The target is an acyl carrier protein from Actinomycetes, and the binder is a nanobody.

Target sequence: MNKTDVVAVIIEELGARGCHLSGADLESDLIGAGMNSVNLVRVLSSLENRFDIEFDSSGFFTRPVTIARLEAEITSRVG

Starting nanobody, numbered sequentially along the chain: QVQLVESGGGLVQAGGSLRLSCAASGSISLLSIMGWYRQAPGKQRELVAAIVSFSDPNYADSVKGRFTLSRDNAKNTVYLQMNSLKPEDTAVYYCNVDRKGSYWGQGTQVTVSS

Co-folded model of the target and the binder:
């Protein structure tokens, strides 16, 4: 699975929760882009199910959550 | 598996206060959503308040300013402080943990008399 495919899935899941971003927004802080933390965690859970992975919860929100960060974390865990 | 133990419900007069608690055991993470839903007879279950580990809680509009949700991450326990209670707050209150699936408590009755 390539990076473009992973980004597209992330954007799709965000849009399902009312957060409409594009490939130009890879570094935007998702909380600042209209996501509250509850909805963001639900996106994370959907991504975990779709990619069959598990995000590391330790310190997760100590850094901005961005599309680029999620893609990198997914890609590293998918194998 | 997640097991939930609710406590703190009861009968109270309008304007009174109650504090609900929900202790979770099992596989809980800092990414788990913990909170409370309520269901009055003949109505759909509705969100009251929810919190992720270190974020500010999210509240239903009907309870903002009256209810306060807090989470003790070391104990995997959430507390709902309910102040200025109204008869329309009467419902069964359910603790919920959501992480790749929902787990529900048995419910605790809150009855607010006028």
């Amino acid at each position: 699975m390539n990076k473009t495919d992973v980004v597209a899935v992330i954007i799709e899941e965000l849009g399902a929760r009312g957060c409409h971003l594009s490939g130009a927004d890879l570094e935007s802080d998702l909380i600042g882009a209209g996501m509250n933390s509850v909805n963001l965690v639900r996106v994370l859970s959907s991504l975990e199910n779709r990619f069959d992975i598990e995000f590391d919860s330790s310190g997760f929100f100590t850094r901005p959550v961005t599309i680029a960060r999620l893609e990198a974390e997914i890609t590293s865990r998918v194998g | 598996q997640v097991q939930l133990v609710e406590s703190g419900g009861g009968l109270v007069q309008a304007g009174g206060s109650l504090r609900l608690s929900c202790a979770a055991s099992g596989s809980i993470s800092l990414l788990s959503i913990m909170g409370w839903y309520r269901q009055a007879p003949g109505k759909q279950r509705e969100l009251v308040a929810a919190i992720v580990s270190f974020s500010d809680p999210n509240y239903a509009d009907s309870v903002k300013g009256r209810f306060t949700l807090s989470r003790d991450n070391a104990k995997n326990t959430v507390y709902l402080q309910m102040n200025s209670l109204k008869p329309e707050d009467t419902a069964v209150y359910y603790c919920n943990v959501d992480r790749k699936g929902s787990y529900w408590g048995q419910g605790t009755q809150v009855t607010v008399s006028s």

All structures and effects on binding described here are computed, the effects from a score of the modelled interface, and none has been measured in an experiment.

### Mutant 1: I33N

Ile33 sits in the nanobody's first binding loop, CDR1. In the starting design, which is the first current lead, it packs against the target's Val38, Val41 and Arg42. The mutation puts a polar amide in place of a greasy side chain. Following I33N, how does the mutant compare with the current lead in its binding to the target?

Prediction: it binds worse than the current lead, which stays unchanged. The model does not settle on a reliable placement for Asn33, so its new contacts cannot be read. A likely reason is that a polar side chain is a poor match for the two valines.

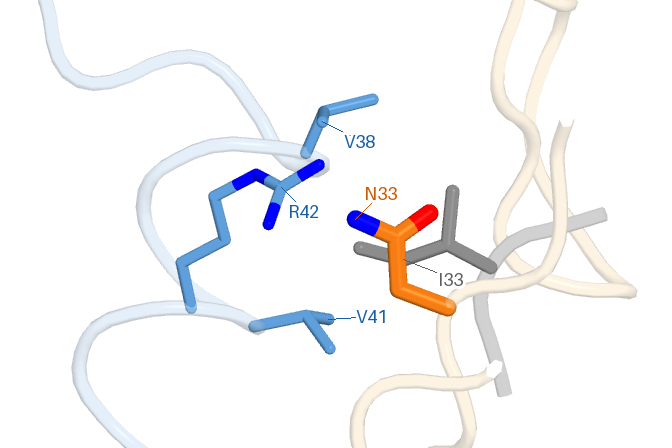
Close-up of I33N with the target's Val38, Val41 and Arg42; the old side chain is gray, the new one orange and the target's residues blue. In every panel, a dashed line is a polar contact in that particular model; a bond that most other predictions lack is treated as absent in the text.

### Mutant 2: I33M and F54L

Ile33 is mutated again, this time to the flexible, still hydrophobic Met. A second mutation comes with it in CDR2, the second binding loop, where Phe54 has no steady contact with the target. Does the I33M and F54L mutant weaken or strengthen the association of the nanobody with the target?

Prediction: it weakens it, and neither mutation is kept. Both new side chains are placed too uncertainly to interpret. Met may fill the space beside the valines less well than the compact, branched Ile, but the two mutations came together and the loss cannot be assigned to either.

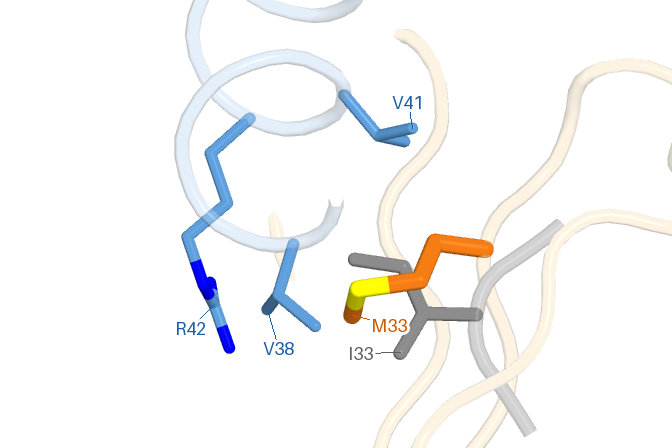
Close-up of I33M with the target's Val38, Val41 and Arg42.

### Mutant 3: L30A and D98E

Leu30, in CDR1, only grazes the target's Ser57. Asp98, in the third binding loop, CDR3, forms a salt bridge with the target's Arg42. One mutation trims a large hydrophobic side chain, and the other lengthens an acid while keeping its charge. Would L30A with D98E likely compromise the nanobody's hold on the target?

Prediction: unlikely; the hold probably tightens, and by a large margin. Both mutations are carried forward. Glu98 keeps the salt bridge with Arg42, Ala30 lightly meets Ser57 and Phe61, and the nanobody's Val52 now also packs against Ser37. The longer acid may reach Arg42 more easily, though nothing here separates its effect from that of L30A.

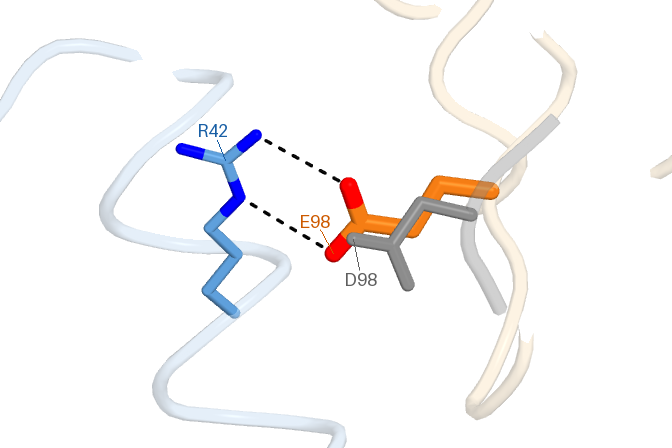
Close-up of D98E with the target's Arg42.

### Mutant 4: K100H

Lys100, in CDR3, lies against the target's Glu48 and forms a salt bridge with it. His is shorter and aromatic, and usually carries less positive charge. Does the nanobody bind the target better with K100H?

Prediction: no, about the same, so Lys100 stays in the current lead. His100 packs against the target's Ser45 and Glu48 and hydrogen-bonds to Glu48 and Asn49. In CDR2, Phe54 gains contact with Phe61, while Ser55 loses its hydrogen bond to Ser37. The new polar contacts may roughly repay the lost salt bridge.

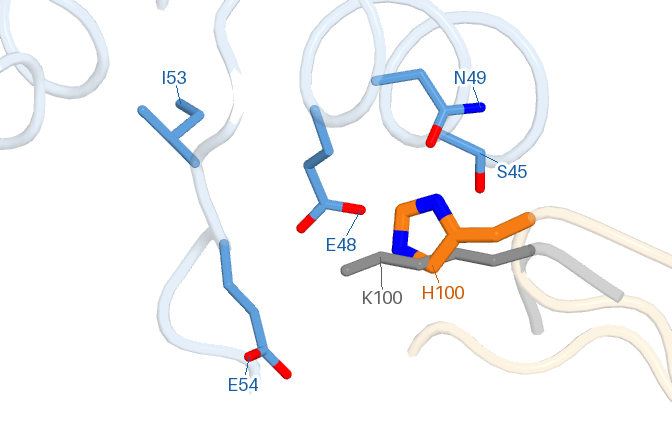
Close-up of K100H with the target's Ser45, Glu48, Asn49, Ile53 and Glu54.

### Mutant 5: V52F and S55T

Both positions are in CDR2. Val52 packs against the target's Ser37, Val38, Val41 and Phe61, and Ser55 hydrogen-bonds to Ser37. Phe is much bulkier than Val, while Thr adds only a methyl group to Ser. Following V52F and S55T, how does the mutant compare with the current lead in its binding to the target?

Prediction: it binds far worse, and the lead is unchanged. Neither new side chain has a dependable modelled position. The large ring may be too big for the space Val52 occupies, but S55T could also contribute.

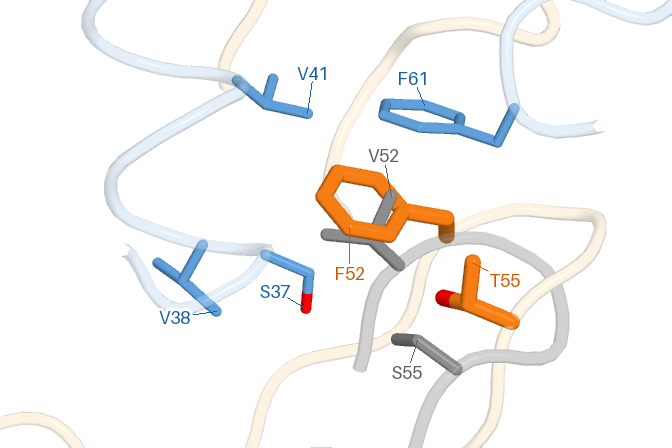
Close-up of V52F and S55T with the target's Ser37, Val38, Val41 and Phe61.

### Mutant 6: R99H

Arg99, in CDR3, forms a salt bridge with the target's Glu48. His is shorter and holds a positive charge less firmly. Does the R99H mutant weaken or strengthen the association of the nanobody with the target?

Prediction: it weakens it, and Arg99 is retained. His99 makes only slight contact with Ser45 and Glu48. The nanobody's Phe54 gains packing on Ser37 and Phe61, while Val52 lets go of Phe61. The lost salt bridge is the likeliest cause, and the extra Phe54 contacts do not make up for it.

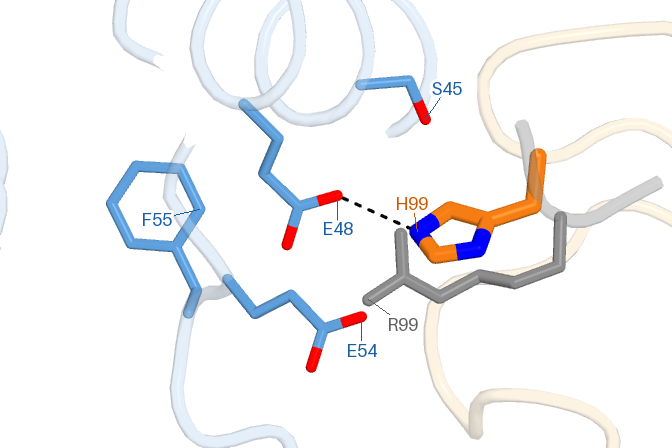
Close-up of R99H with the target's Ser45, Glu48, Glu54 and Phe55.

### Mutant 7: A30S and R99Y

Ala30, in CDR1, lightly touches the target's Ser57 and Phe61, and Arg99 has its salt bridge with Glu48. The mutations add a small hydroxyl at one position and replace a charge with an aromatic ring at the other. Would A30S with R99Y likely compromise the nanobody's hold on the target?

Prediction: yes, likely compromising it, so neither is carried forward. Ser30 gains a hydrogen bond to Ser57, but Tyr99 only skims Ser45, Glu48 and Glu54. Phe54 picks up Ser37, Val41 and Phe61, while Leu31 loses Phe60 and Val52 loses Phe61. Losing the charge pair probably matters, but this pairing cannot show how much A30S adds or costs.

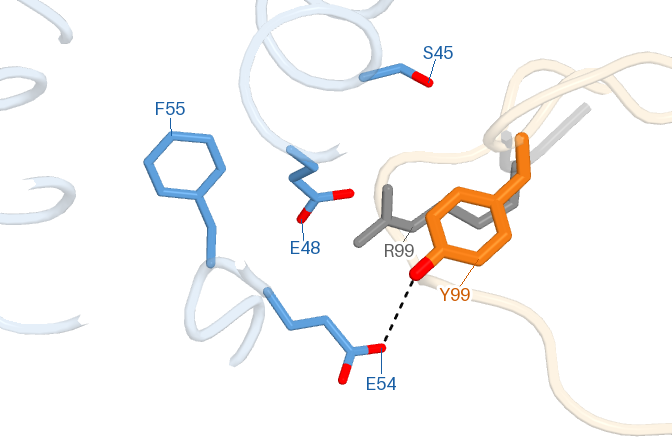
Close-up of R99Y with the target's Ser45, Glu48, Glu54 and Phe55.

### Mutant 8: R99Y

Now R99Y is tried alone, with Ala30 left in place. Arg99 again starts from its salt bridge with the target's Glu48. Does the nanobody bind the target better with R99Y?

Prediction: no, worse, and the lead does not change. Tyr99 has only a glancing contact with Glu54, and Val52 loses its packing on Ser37 and Phe61. R99Y is therefore enough by itself to lower predicted binding, plausibly because Tyr cannot supply the positive charge that pairs with Glu48.

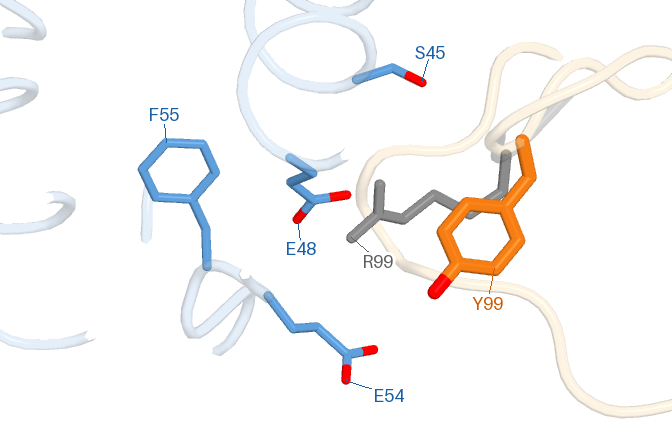
Close-up of R99Y, tried alone, with the target's Ser45, Glu48, Glu54 and Phe55.

### Mutant 9: S55Q

Ser55, in CDR2, hydrogen-bonds to the target's Ser37. Gln is also polar and uncharged, but considerably longer. Following S55Q, how does the mutant compare with the current lead in its binding to the target?

Prediction: it binds better than the current lead, and Gln55 is carried forward. The hydrogen bond is no longer seen; instead Gln55 packs against both Ser37 and Phe61. Its greater length probably helps by covering more of the target's surface.

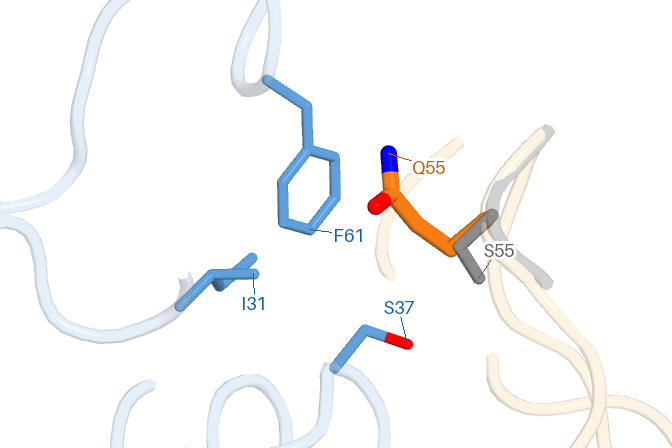
Close-up of S55Q with the target's Ile31, Ser37 and Phe61.

### Mutant 10: S29A

Ser29, in CDR1, has only a slight contact with the target's Ser57. The mutation removes one hydroxyl group. Does the S29A mutant weaken or strengthen the association of the nanobody with the target?

Prediction: it weakens it, and by a large margin, so Ser29 stays. Ala29 has no steady contact with the target. Losing so slight a touch does not explain so large an effect, and the cause remains open.

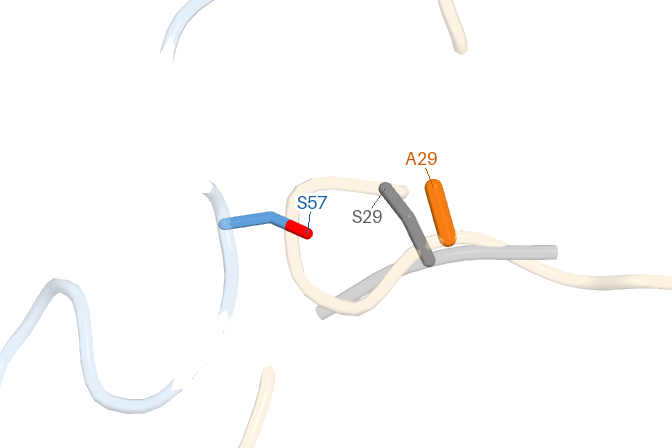
Close-up of S29A with the target's Ser57.

### Mutant 11: E98Y

Glu98, in CDR3, both packs against the target's Arg42 and forms a salt bridge with it. Tyr offers a broad aromatic surface but no negative charge. Would E98Y likely compromise the nanobody's hold on the target?

Prediction: yes, likely compromising it, and Glu98 is kept. Tyr98 packs on Arg42 and Ser45, but the salt bridge is gone. Nearby, Leu31 loses Val41, Arg99 loses a hydrogen bond to Ser45, and Lys100 loses its salt bridge with Glu48. Packing on Arg42 appears to be a poor substitute for pairing with its charge.

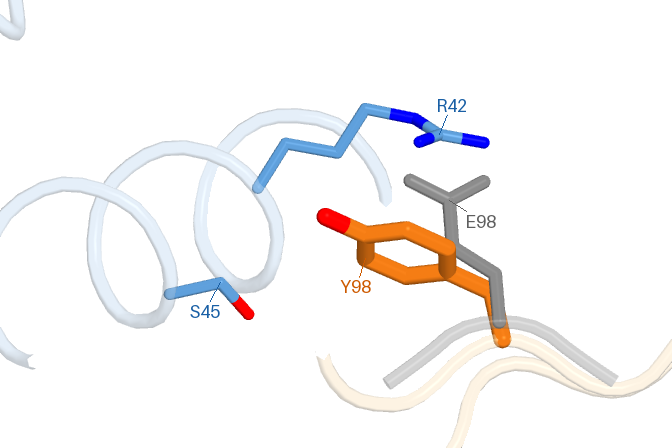
Close-up of E98Y with the target's Arg42 and Ser45.

### Mutant 12: I33V

Ile33 still packs against the target's Val38, Val41 and Arg42. Val is also branched and hydrophobic, but one carbon smaller. Does the nanobody bind the target better with I33V?

Prediction: no, worse, and Ile33 remains. Val33 keeps both valines but no longer reaches Arg42. Val52 also loses Val38, and Glu98 no longer packs on Arg42. The shorter side chain probably leaves this contact underfilled.

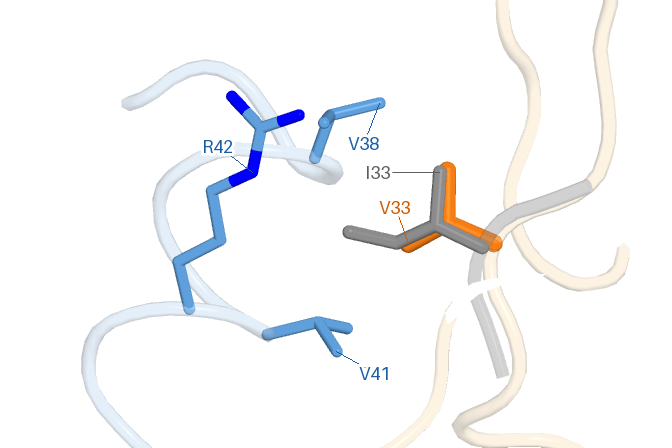
Close-up of I33V with the target's Val38, Val41 and Arg42.

### Mutant 13: N58K and E98D

Asn58, near CDR2, packs against the target's Asn36, while Glu98 packs on Arg42 and pairs with its charge. One mutation introduces a long positive side chain, and the other shortens the acid. Following N58K and E98D, how does the mutant compare with the current lead in its binding to the target?

Prediction: it binds far worse, and the lead stands. Lys58 actually gains contacts, packing on Asn36 and Val38 and hydrogen-bonding to Asn39. Asp98 keeps the salt bridge but not the packing on Arg42, and Leu31 loses Val41. The shorter acid may sit less well against Arg42, but the two effects cannot be separated.

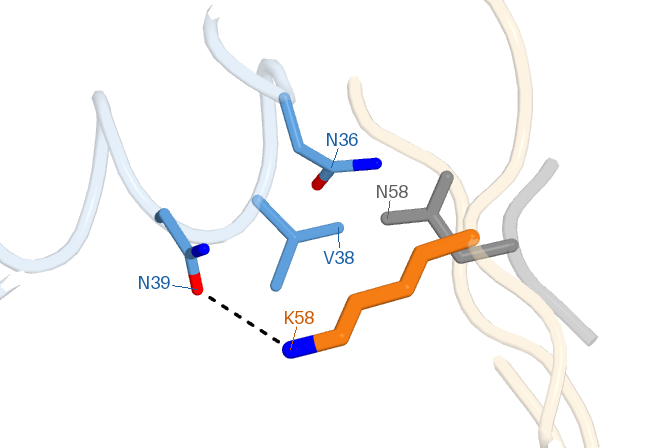
Close-up of N58K with the target's Asn36, Val38 and Asn39.

### Mutant 14: V52Y and E98Y

Val52 packs on the target's Ser37, Val38, Val41 and Phe61, and Glu98 holds Arg42. Both are mutated to the large aromatic Tyr. Does the V52Y and E98Y mutant weaken or strengthen the association of the nanobody with the target?

Prediction: it weakens it greatly, and neither mutation is adopted. The model gives no trustworthy position for either Tyr. E98Y alone already lowers predicted binding, so lost charge pairing probably contributes; the bulk of Tyr52 may add to the harm, but V52Y is not tested alone.

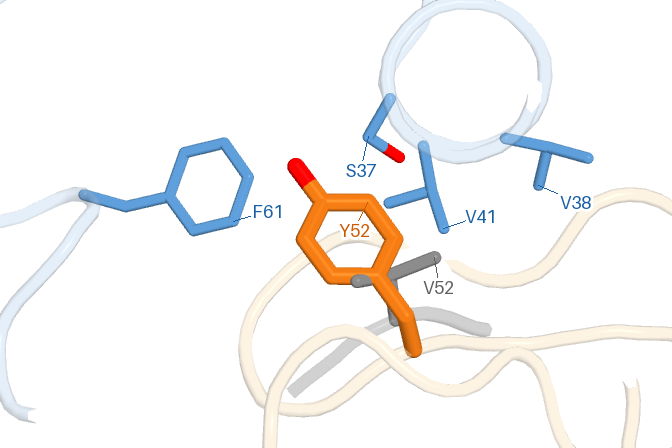
Close-up of V52Y with the target's Ser37, Val38, Val41 and Phe61.

### Mutant 15: A50L and K100H

Ala50, in CDR2, just touches the target's Val38. Lys100 packs on Glu48 and forms a salt bridge with it. The mutations enlarge a small hydrophobic side chain and bring back His at position 100. Would A50L with K100H likely compromise the nanobody's hold on the target?

Prediction: unlikely; the hold probably tightens, and both mutations are carried forward. Leu50 now packs on Val38. His100 packs on Ser45 and Glu48 and hydrogen-bonds to Glu48 and Asn49, although Leu31 loses Val41 and Glu98 loses its packing on Arg42. Added hydrophobic contact from Leu50 may account for the gain, since K100H alone made little difference in an earlier lead, but that is a hint rather than proof.

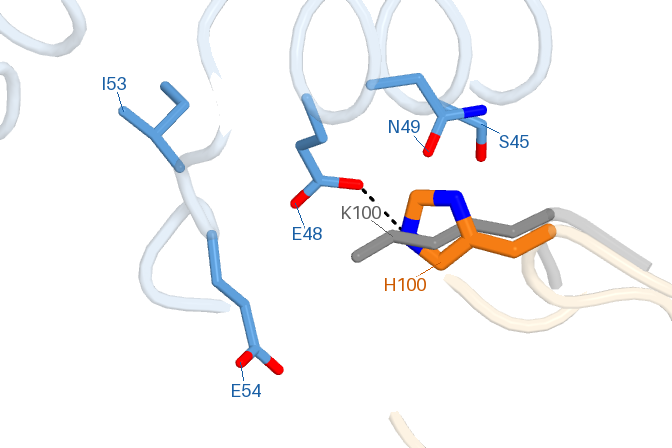
Close-up of K100H with the target's Ser45, Glu48, Asn49, Ile53 and Glu54.

### Mutant 16: R99M

Arg99 now hydrogen-bonds to the target's Ser45 as well as forming its salt bridge with Glu48. Met is long but uncharged. Does the nanobody bind the target better with R99M?

Prediction: no, far worse, so Arg99 stays. Met99 makes no lasting contact with the target. His100 also loses its packing on Ser45 and its hydrogen bond to Glu48, while Glu98 regains packing on Arg42. Length without charge does not seem to be enough beside Glu48.

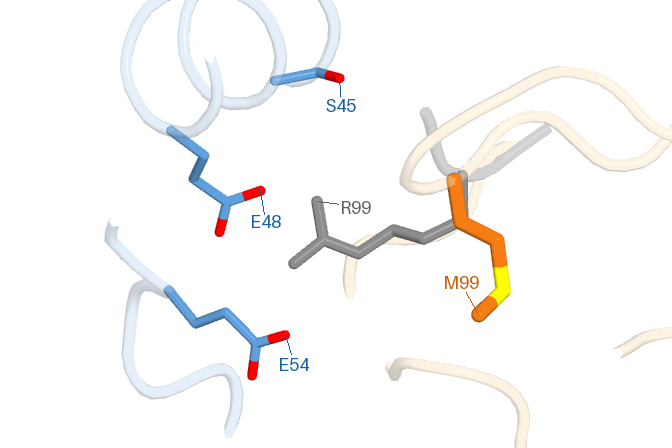
Close-up of R99M with the target's Ser45, Glu48 and Glu54.

### Mutant 17: F54G

Phe54, in CDR2, has no steady contact with the target in the current lead. The mutation removes its entire side chain. Following F54G, how does the mutant compare with the current lead in its binding to the target?

Prediction: it binds better than the current lead, and Gly54 is carried forward. Gly54 makes no steady contact either, so the contacts do not explain the improvement.

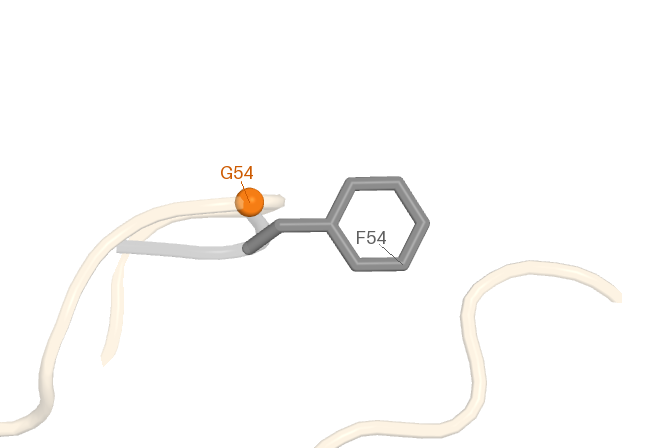
Close-up of F54G, with no target residue close enough to be drawn.

### The final design

The last lead is the best overall, with predicted binding far better than that of the starting design. It carries L30A, A50L, F54G, S55Q, D98E and K100H.

Final nanobody: QVQLVESGGGLVQAGGSLRLSCAASGSISALSIMGWYRQAPGKQRELVALIVSGQDPNYADSVKGRFTLSRDNAKNTVYLQMNSLKPEDTAVYYCNVERHGSYWGQGTQVTVSS

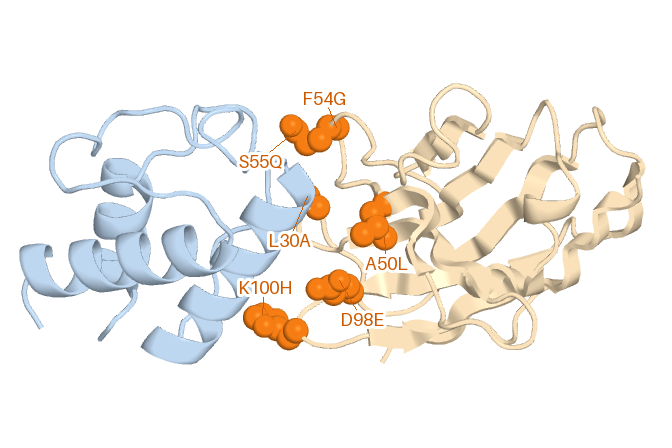
The whole final complex, with the target pale blue, the nanobody pale orange and the side chains that differ from the start shown as orange spheres.

### What this target wants from a binder

The predictions favor a hydrophobic center flanked by charge. At the center, the nanobody's Ile33 and Val52 meet the target's Val38 and Val41. Ile33 is favored over Asn and the smaller Val, and probably over Met, which was tried only alongside F54L. Val52 seems best left compact: Phe and Tyr both accompanied large losses, though each came with another mutation. Leu50 adds contact with Val38, and Leu31 packs near Ser57, Phe60 and Phe61.

In CDR3, the predictions favor an acid at position 98 to pair with Arg42, with Glu probably better than Asp. They favor Arg at position 99 to pair with Glu48; His, Tyr and Met all lower predicted binding there. Position 100 is more tolerant, accepting Lys or His.

At the edge, a long polar Gln55 is favored over Ser, and Ser29 is worth keeping even though its importance is unexplained. Gly54 is favored over Phe, also without an explanation from the contacts.

The main things to avoid are a polar side chain against the valines, bulky aromatics at position 52, and the loss of either charge pair. New contacts are not a sufficient guide: several mutants gain some and are still predicted to bind worse.